The starting design was an antibody Fv against a RelE/ParE family toxin from Shewanella algae, and it sat mainly on the toxin's helices. All structures and binding outcomes here were computed, not measured.

Target sequence: MNMNYSVVWEDDGVSDRLQHIEHLFENAGEAVAVKANNKVSSATDLLSASPYMGVGWSGKGRRLNIPALKISLFYSVDDEMKEVRISRMLHNSIRL

Starting design: VH: EVQLQESGPSLVKPSQTLSLTCSVTGDSITRNYWNWIRKFPGNKLEYMGYISLNGRTSYNPSLESRISITRDTSKNQYYLQLNSVTTEDTATYFCARLNFSYERDYWGQGTTLTVSS VL: QAVVTQESALTTSPGETVTLTCRSSTGAFSEVFSANWVQEKPDHLFTGLIGGTTKRMPGVPARFSGSLIGDKAALTITGAQTEDEAIYFCALSRIRSAVFGGGTKLTVL

Predicted structure:
């Protein structure tokens, strides 16, 4: 019935997301931070429905770009558990 | 698993400073937001404030003149101070890791503090 | 400052669907002001249920769901169970702060 995967944020991904929110809140204000955080949630909703929509990246990892925020989500897909596991959220200028 | 534990005195006299410690295991206090909440007699909850992963604080405006939240990253602890307490500050105090939408919340067990002369 | 209003008490029975509501004095919930739902069981056992108005937190049973009904936030328990007897707090939330309602005591008989 429900084909959607659960989205699980790993600890480093949570820390990345909170740093992004903190940066925006400090430099651009609460409304901007809220809108950005909502765009991250929208992107993970898309991954929940289409886990493989991102591109292949480093081994079994995958990457989904969020162009409006100039960030990428780095994630893996666990088909047995039906999970999308977000490991990192990094600005596109940062090399891994 | 993330665990939070409050500690501190159970009784404080009016006009004194309330001081509480939250000890955190299973996560680093430099990687998340860390909160204080209190529950008054009569089941009213009040959000008091937070300390961020970078050490920045934000407080409920009603408490801003009296509250201080600090941390010690080497002990993985964060602290609440509330100055100039009155009997209206009698409550159960909770530390918590709250992210408000996308991650499991963790609450301490709470510590009851009575302000009485 | 905002006032968050909830029913003081509700009674339901095992297997029934019950809906708890939450209203903010400052108007409708939005992108900036969302609803969070927290369950309290004895003694002081708090469990976050719903964040961002509709998002069930990890590990929360599927019978719990969050929604908007008009200008109110709602927590619906579809097929209530005896262990759901608890106090349920709604919070009007920003990213990093909240205003709590007075809580709804749910009795399951």
């Amino acid at each position: 019935m429900n084909m959607n995967y659960s989205v699980v944020w790993e600890d480093d991904g949570v820390s990345d997301r909170l740093q992004h929110i903190e940066h925006l809140f400090e430099n651009a204000g609460e409304a901007v931070a809220v809108k950005a955080n909502n765009k991250v949630s929208s992107a993970t909703d898309l991954l929940s429905a289409s886990p493989y929509m991102g591109v292949g990246w480093s081994g079994k990892g995958r990457r989904l770009n969020i162009p409006a925020l100039k960030i990428s989500l780095f994630y893996s897909v666990d088909d047995e558990m039906k999970e999308v596991r977000i490991s990192r959220m990094l600005h596109n200028s940062i090399r891994l | 698993e993330v665990q939070l534990q409050e500690s501190g005195p159970s009784l404080v006299k009016p006009s004194q400073t309330l001081s509480l410690t939250c000890s955190v295991t299973g996560d680093s206090i430099t990687r998340n937001y860390w909160n204080w909440i209190r529950k008054f007699p009569g089941n009213k909850l009040e959000y008091m404030g937070y300390i961020s992963l970078n050490g920045r604080t934000s407080y409920n405006p009603s408490l801003e003149s009296r509250i201080s939240i600090t941390r010690d990253t080497s002990k993985n602890q964060y602290y609440l101070q509330l100055n100039s307490v009155t009997t209206e500050d009698t409550a159960t105090y909770f530390c918590a890791r709250l992210n408000f939408s996308y991650e499991r919340d963790y609450w301490g067990q709470g510590t009851t503090l009575t302000v009485s002369s | 400052q905002a006032v968050v209003t909830q029913e003081s008490a509700l009674t339901t029975s095992p297997g029934e669907t019950v809906t708890l509501t939450c209203r903010s004095s400052t108007g409708a919930f939005s992108e900036v002001f969302s609803a969070n739902w927290v369950q309290e069981k004895p003694d002081h056992l708090f469990t976050g249920l719903i964040g961002g108005t509709t998002k069930r937190m990890p590990g929360v049973p599927a019978r719990f769901s969050g929604s908007l009904i008009g200008d109110k936030a709602a927590l619906t328990i579809t097929g209530a169970q005896t262990e759901d007897e608890a106090i349920y707090f709604c919070a009007l939330s920003r990213i990093r702060s909240a205003v709590f309602g007075g809580g709804t005591k749910l009795t399951v008989l």

H: and L: mark the heavy and light chains, each numbered sequentially; unprefixed residues are the target's. The heavy loops covered V14, R17, L18 and Q19, while L:I95 lay against I21, A33 and V34. Salt bridges joined H:R31 to D12, H:R56 and L:R96 to E22, L:R94 to E30, and L:K55 to D45. Each design was compared with the template, the best one so far.

## Design 1

The predicted binding call for H:Y102->D/L:R94->Y was a loss. H:Y102 in CDR-H3 had rested against R17, and L:R94 in CDR-L3 had paired with E30. The variant could not be placed reliably. Losing either the ring or the charge pair may have been responsible.

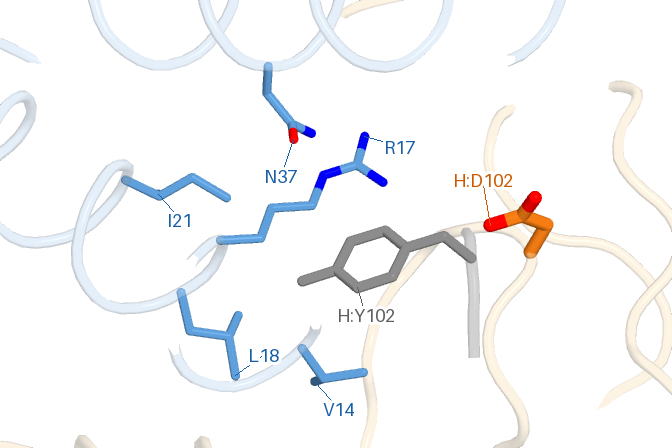
H:Y102->D overlaid on the template pose near R17, with the old side chain gray, the new one orange and target residues blue. Here and below, any dashes link polar atoms that lie close in one sampled model; the text goes by what most predictions agree on, which may be fewer bonds.

## Design 2

When introduced into the template, H:Y33->K impaired predicted binding. The CDR-H1 tyrosine had touched L18 and hydrogen-bonded to E22. Lysine might have paired with E22, but no dependable pose emerged, suggesting that covering L18 mattered more.

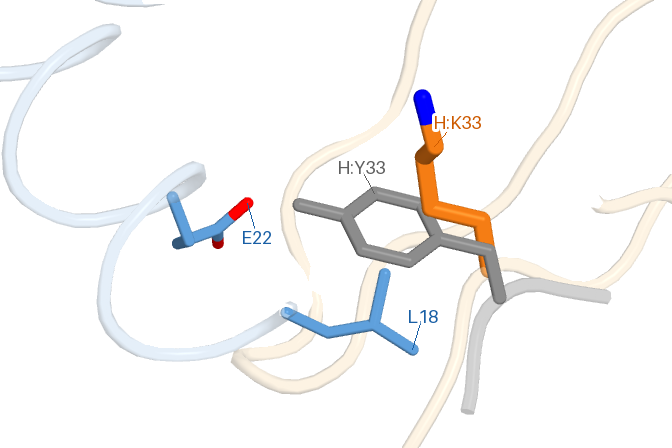
H:Y33->K overlaid on the template pose beside L18 and E22.

## Design 3

For the binder carrying H:L53->Y, modelled association was disfavored relative to the template. The CDR-H2 leucine had fitted against L18 and Q19. With tyrosine the placement became uncertain, perhaps because the ring was too bulky.

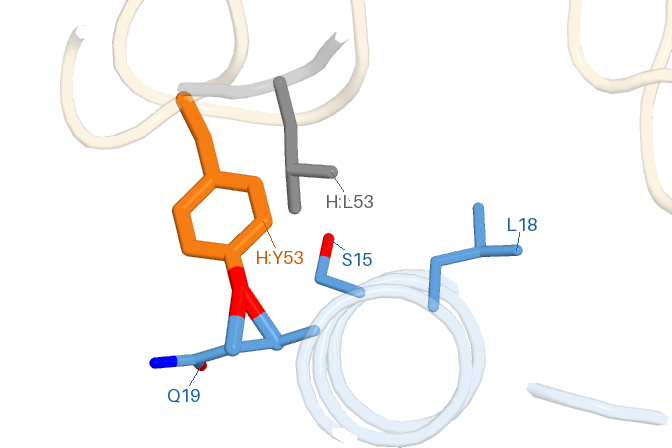
H:L53->Y with S15, L18 and Q19.

## Design 4

The computed call for H:R31->Y/H:L53->E was a loss. In CDR-H1, H:R31 had paired with D12, hydrogen-bonded to the D11 backbone and touched S15. The swaps removed its charge and put an acid where leucine had met L18. No clear pose remained to apportion the blame.

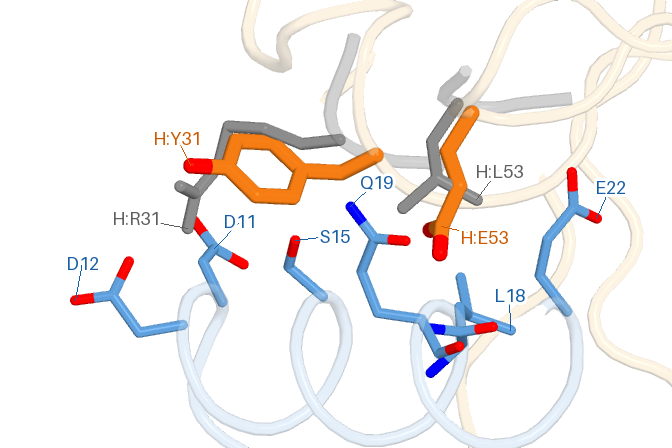
H:R31->Y/H:L53->E overlaid on the template pose near D11, D12, L18 and Q19.

## Design 5

Introducing H:N54->R/H:S58->T into CDR-H2 had essentially no effect on predicted binding. H:N54 had only grazed Q19 and E22, whereas arginine lay against E22 and formed a salt bridge with E26. Neither residue at H:58 held a steady contact. L:I95 gained F25, but H:R31 lost its D11 backbone bond and its close fit against D12, possibly offsetting the gains. The template was retained.

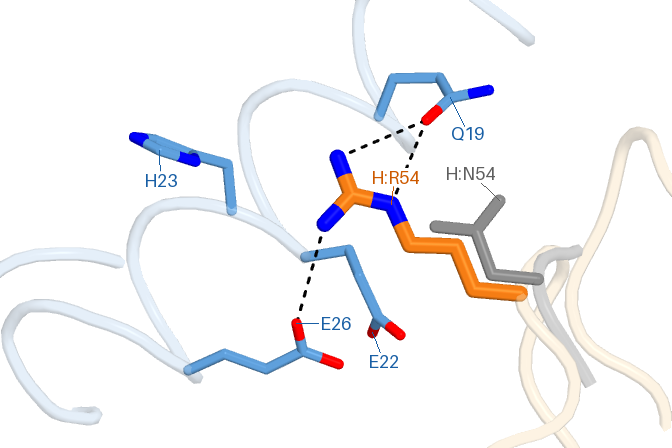
H:N54->R with Q19, E22 and E26.

## Design 6

With H:Y102->N/L:K55->T, association was predicted to be less favorable than the template's. The swaps removed the ring beside R17 and the CDR-L2 lysine that paired with D45. Shorter, neutral side chains probably replaced these poorly, although the unresolved pose left their separate effects unknown.

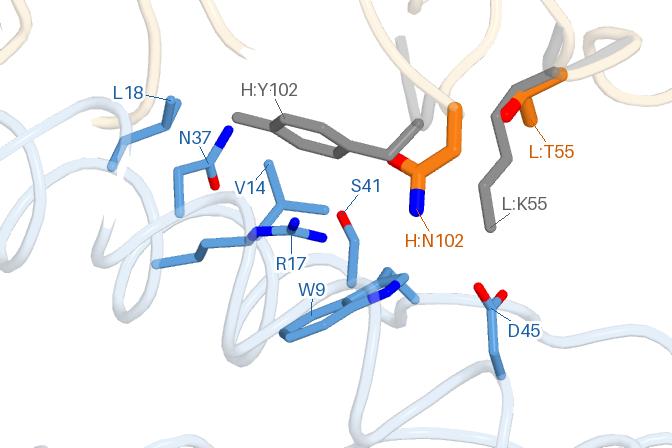
H:Y102->N/L:K55->T overlaid on the template pose near R17 and D45.

## Design 7

The modelled call for H:R31->D/H:L53->R was a loss. Aspartate replaced the partner of D12 with a like charge, and arginine brought a charge to the leucine's place beside L18. Either could explain why no convincing complex was found.

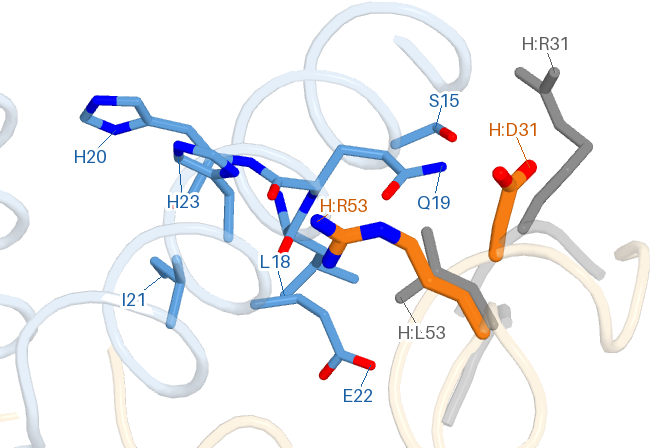
H:R31->D/H:L53->R overlaid on the template pose near S15, L18 and Q19.

## Design 8

Introduced together, H:S52->R/L:I95->D weakened predicted binding. H:S52 in CDR-H2 had hydrogen-bonded to E22, and L:I95 had covered the nonpolar I21, A33 and V34. The variant had no trustworthy pose. Arginine may have crowded the serine's site, and burying aspartate against that patch would likely be costly.

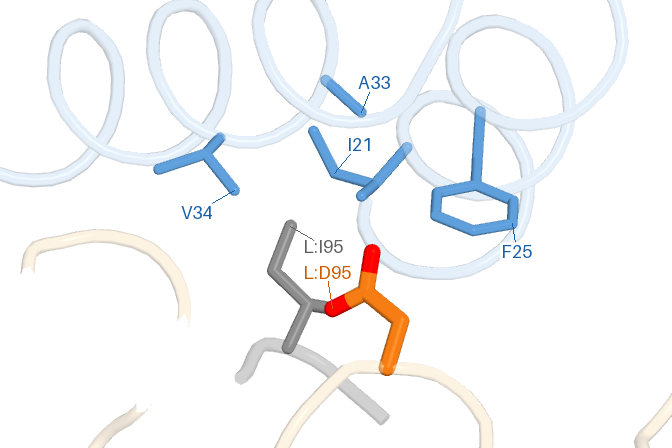
L:I95->D with I21, F25, A33 and V34.

## Design 9

For the binder carrying H:S101->A, predicted association was favored over the template. Neither serine nor alanine at this CDR-H3 position touched the target consistently, and L:I95 lost its contact with A33, so the contacts did not explain the gain. This design became the template.

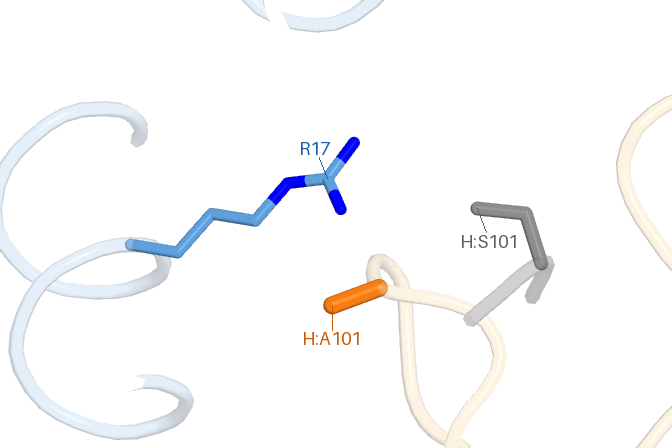
H:S101->A near R17, with the old binder overlaid on the new pose.

## Design 10

The predicted call for H:R31->S/H:A101->M was a loss, and the binder's position became uncertain. Serine could not reproduce the arginine's salt bridge with D12, and the D11 backbone bond was also at stake. Methionine added bulk where alanine had made no steady contact. Either swap could have contributed.

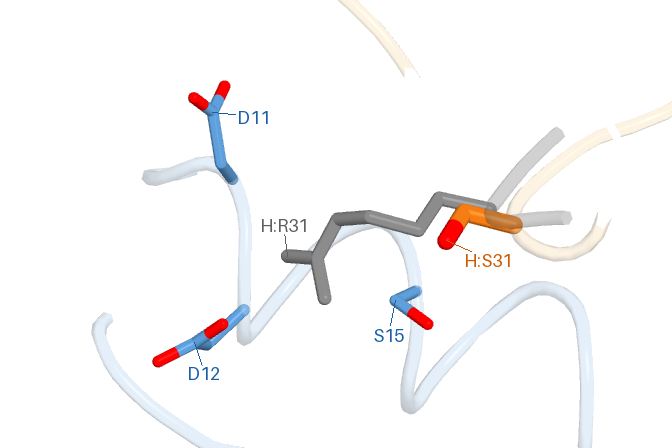
H:R31->S overlaid on the template pose beside D11, D12 and S15.

## Design 11

When introduced into the template, H:N54->H left computed binding about the same. In this template the asparagine touched E22 and hydrogen-bonded to it. Histidine kept the contact without the bond, suggesting that this bond counted for little. The swap was not kept.

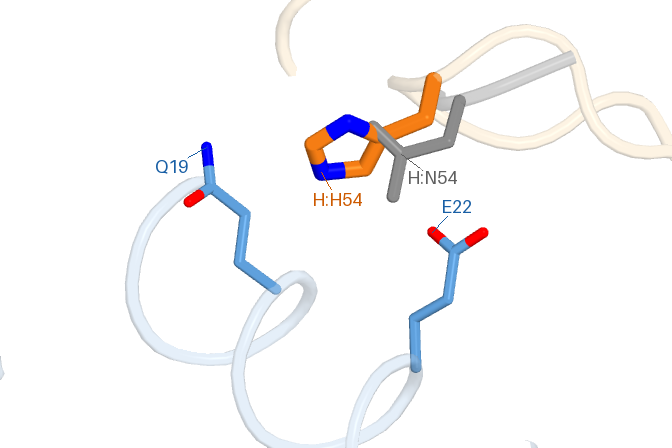
H:N54->H with Q19 and E22.

## Design 12

With H:Y33->F, modelled association was more favorable than the template's. Phenylalanine stayed against L18 and E22 but lacked the hydroxyl that had bonded to E22. Elsewhere, the L:E31 backbone gained a hydrogen bond to N38, while H:N54 fitted less closely against E22 and H:R56 lost its salt bridge there. Taken with design 2, this suggested that the ring was the useful part of the tyrosine. The design became the template.

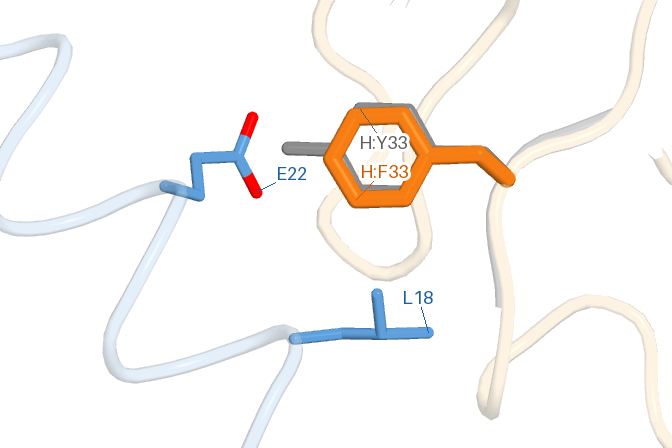
H:Y33->F with L18 and E22.

## Design 13

The computed call for L:E31->Q was a loss. The CDR-L1 glutamate had lain against K35, with its backbone bonded to N38. Glutamine only brushed V34 and N38. The negative charge may have helped hold the loop near K35, though no salt bridge was seen.

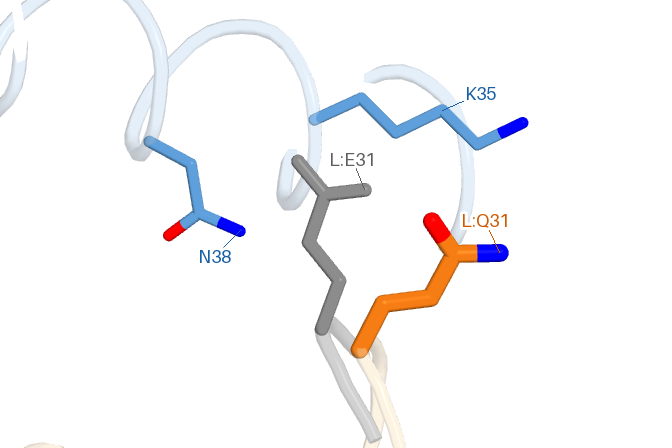
L:E31->Q with K35 and N38.

## Design 14

Introducing H:A101->Q impaired predicted binding. Alanine by now rested against R17, whereas glutamine hydrogen-bonded to N37. H:N54 and H:R56 recovered their lost E22 contacts and L:V32 reached E30, but the L:E31 backbone bond to N38 disappeared. The larger side chain may have shifted the loops unfavorably despite the new contacts.

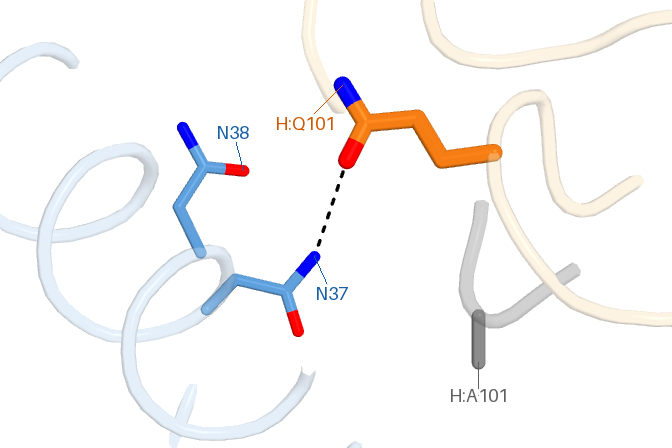
H:A101->Q near N37 and N38, with the old binder overlaid on the new pose.

## Design 15

For the binder carrying H:R56->S, predicted association was strongly disfavored relative to the template. The CDR-H2 arginine had stretched along E22 and E26, forming a salt bridge with E26. Serine managed only a hydrogen bond to E26, and H:N54 lost its bond to E22. This acidic stretch appeared to need a long, positive side chain here.

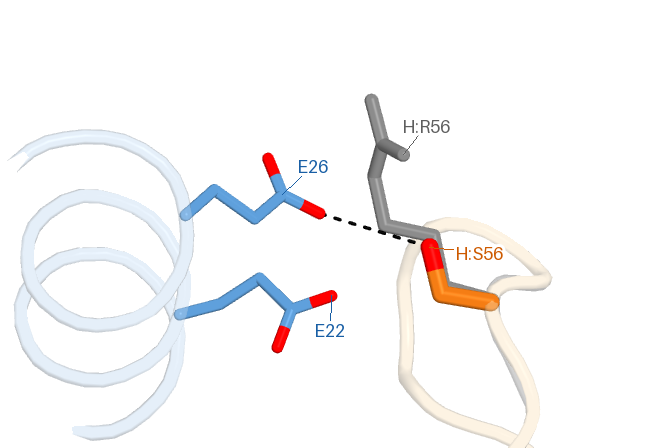
H:R56->S with E22 and E26.

## Design 16

The predicted call for H:N54->S/L:V32->G was a large gain. H:N54 had hydrogen-bonded to Q19 and E22, and serine kept the E22 bond. In CDR-L1, valine had touched A31 and V34, whereas glycine bonded to N38 through its backbone, a role that L:E31 gave up. L:F33 settled against E30 and V34, and L:K55 bonded to the S41 backbone, while L:R94 fitted less closely against E30. Glycine may have let the loop seat better, but neither swap was tested alone. Both were kept.

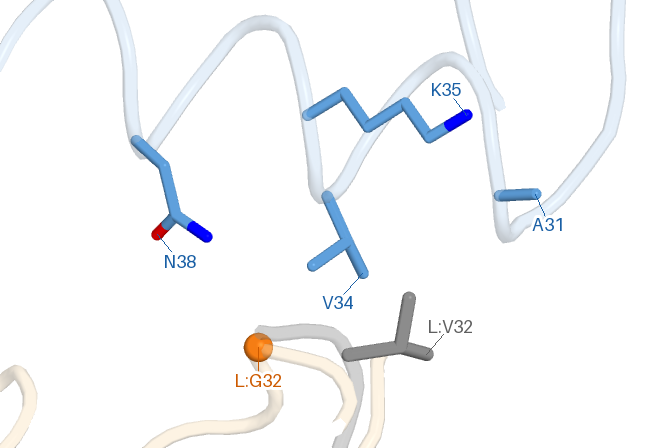
L:V32->G with A31, V34, K35 and N38.

## The resulting binder

Design 16 was the best overall, carrying H:Y33->F/H:N54->S/H:S101->A/L:V32->G. Its modelled interface was confident, and its predicted binding was far better than the starting design's.

Final sequence: VH: EVQLQESGPSLVKPSQTLSLTCSVTGDSITRNFWNWIRKFPGNKLEYMGYISLSGRTSYNPSLESRISITRDTSKNQYYLQLNSVTTEDTATYFCARLNFAYERDYWGQGTTLTVSS VL: QAVVTQESALTTSPGETVTLTCRSSTGAFSEGFSANWVQEKPDHLFTGLIGGTTKRMPGVPARFSGSLIGDKAALTITGAQTEDEAIYFCALSRIRSAVFGGGTKLTVL

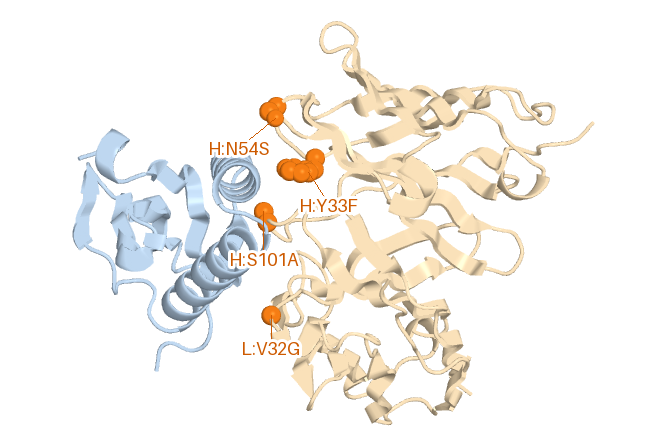
The final complex, with the target pale blue, the binder pale orange and side chains that differ from the start as orange spheres.

The predictions favored a nonpolar center: H:F33, H:L53 and H:F100 over L18, with L:I95 and L:F33 covering the patch formed by I21, F25 and V34. Around it they favored positive side chains facing the target's acids, most clearly H:R56 at E26. H:R31 at D12, L:R94 at E30 and L:K55 at D45 fitted this pattern but were changed only in paired swaps.

The best design also used serines at H:52 and H:54 to bond with E22, H:Y102 to bond with N37, and glycine at L:32 beside N38. Alanine was preferred at H:101, and glutamate over glutamine at L:31. The predictions argued against charges on the nonpolar center, extra bulk at H:53 or H:101, and removal of the surrounding salt bridges. An added hydrogen bond or salt bridge did not by itself ensure better predicted binding.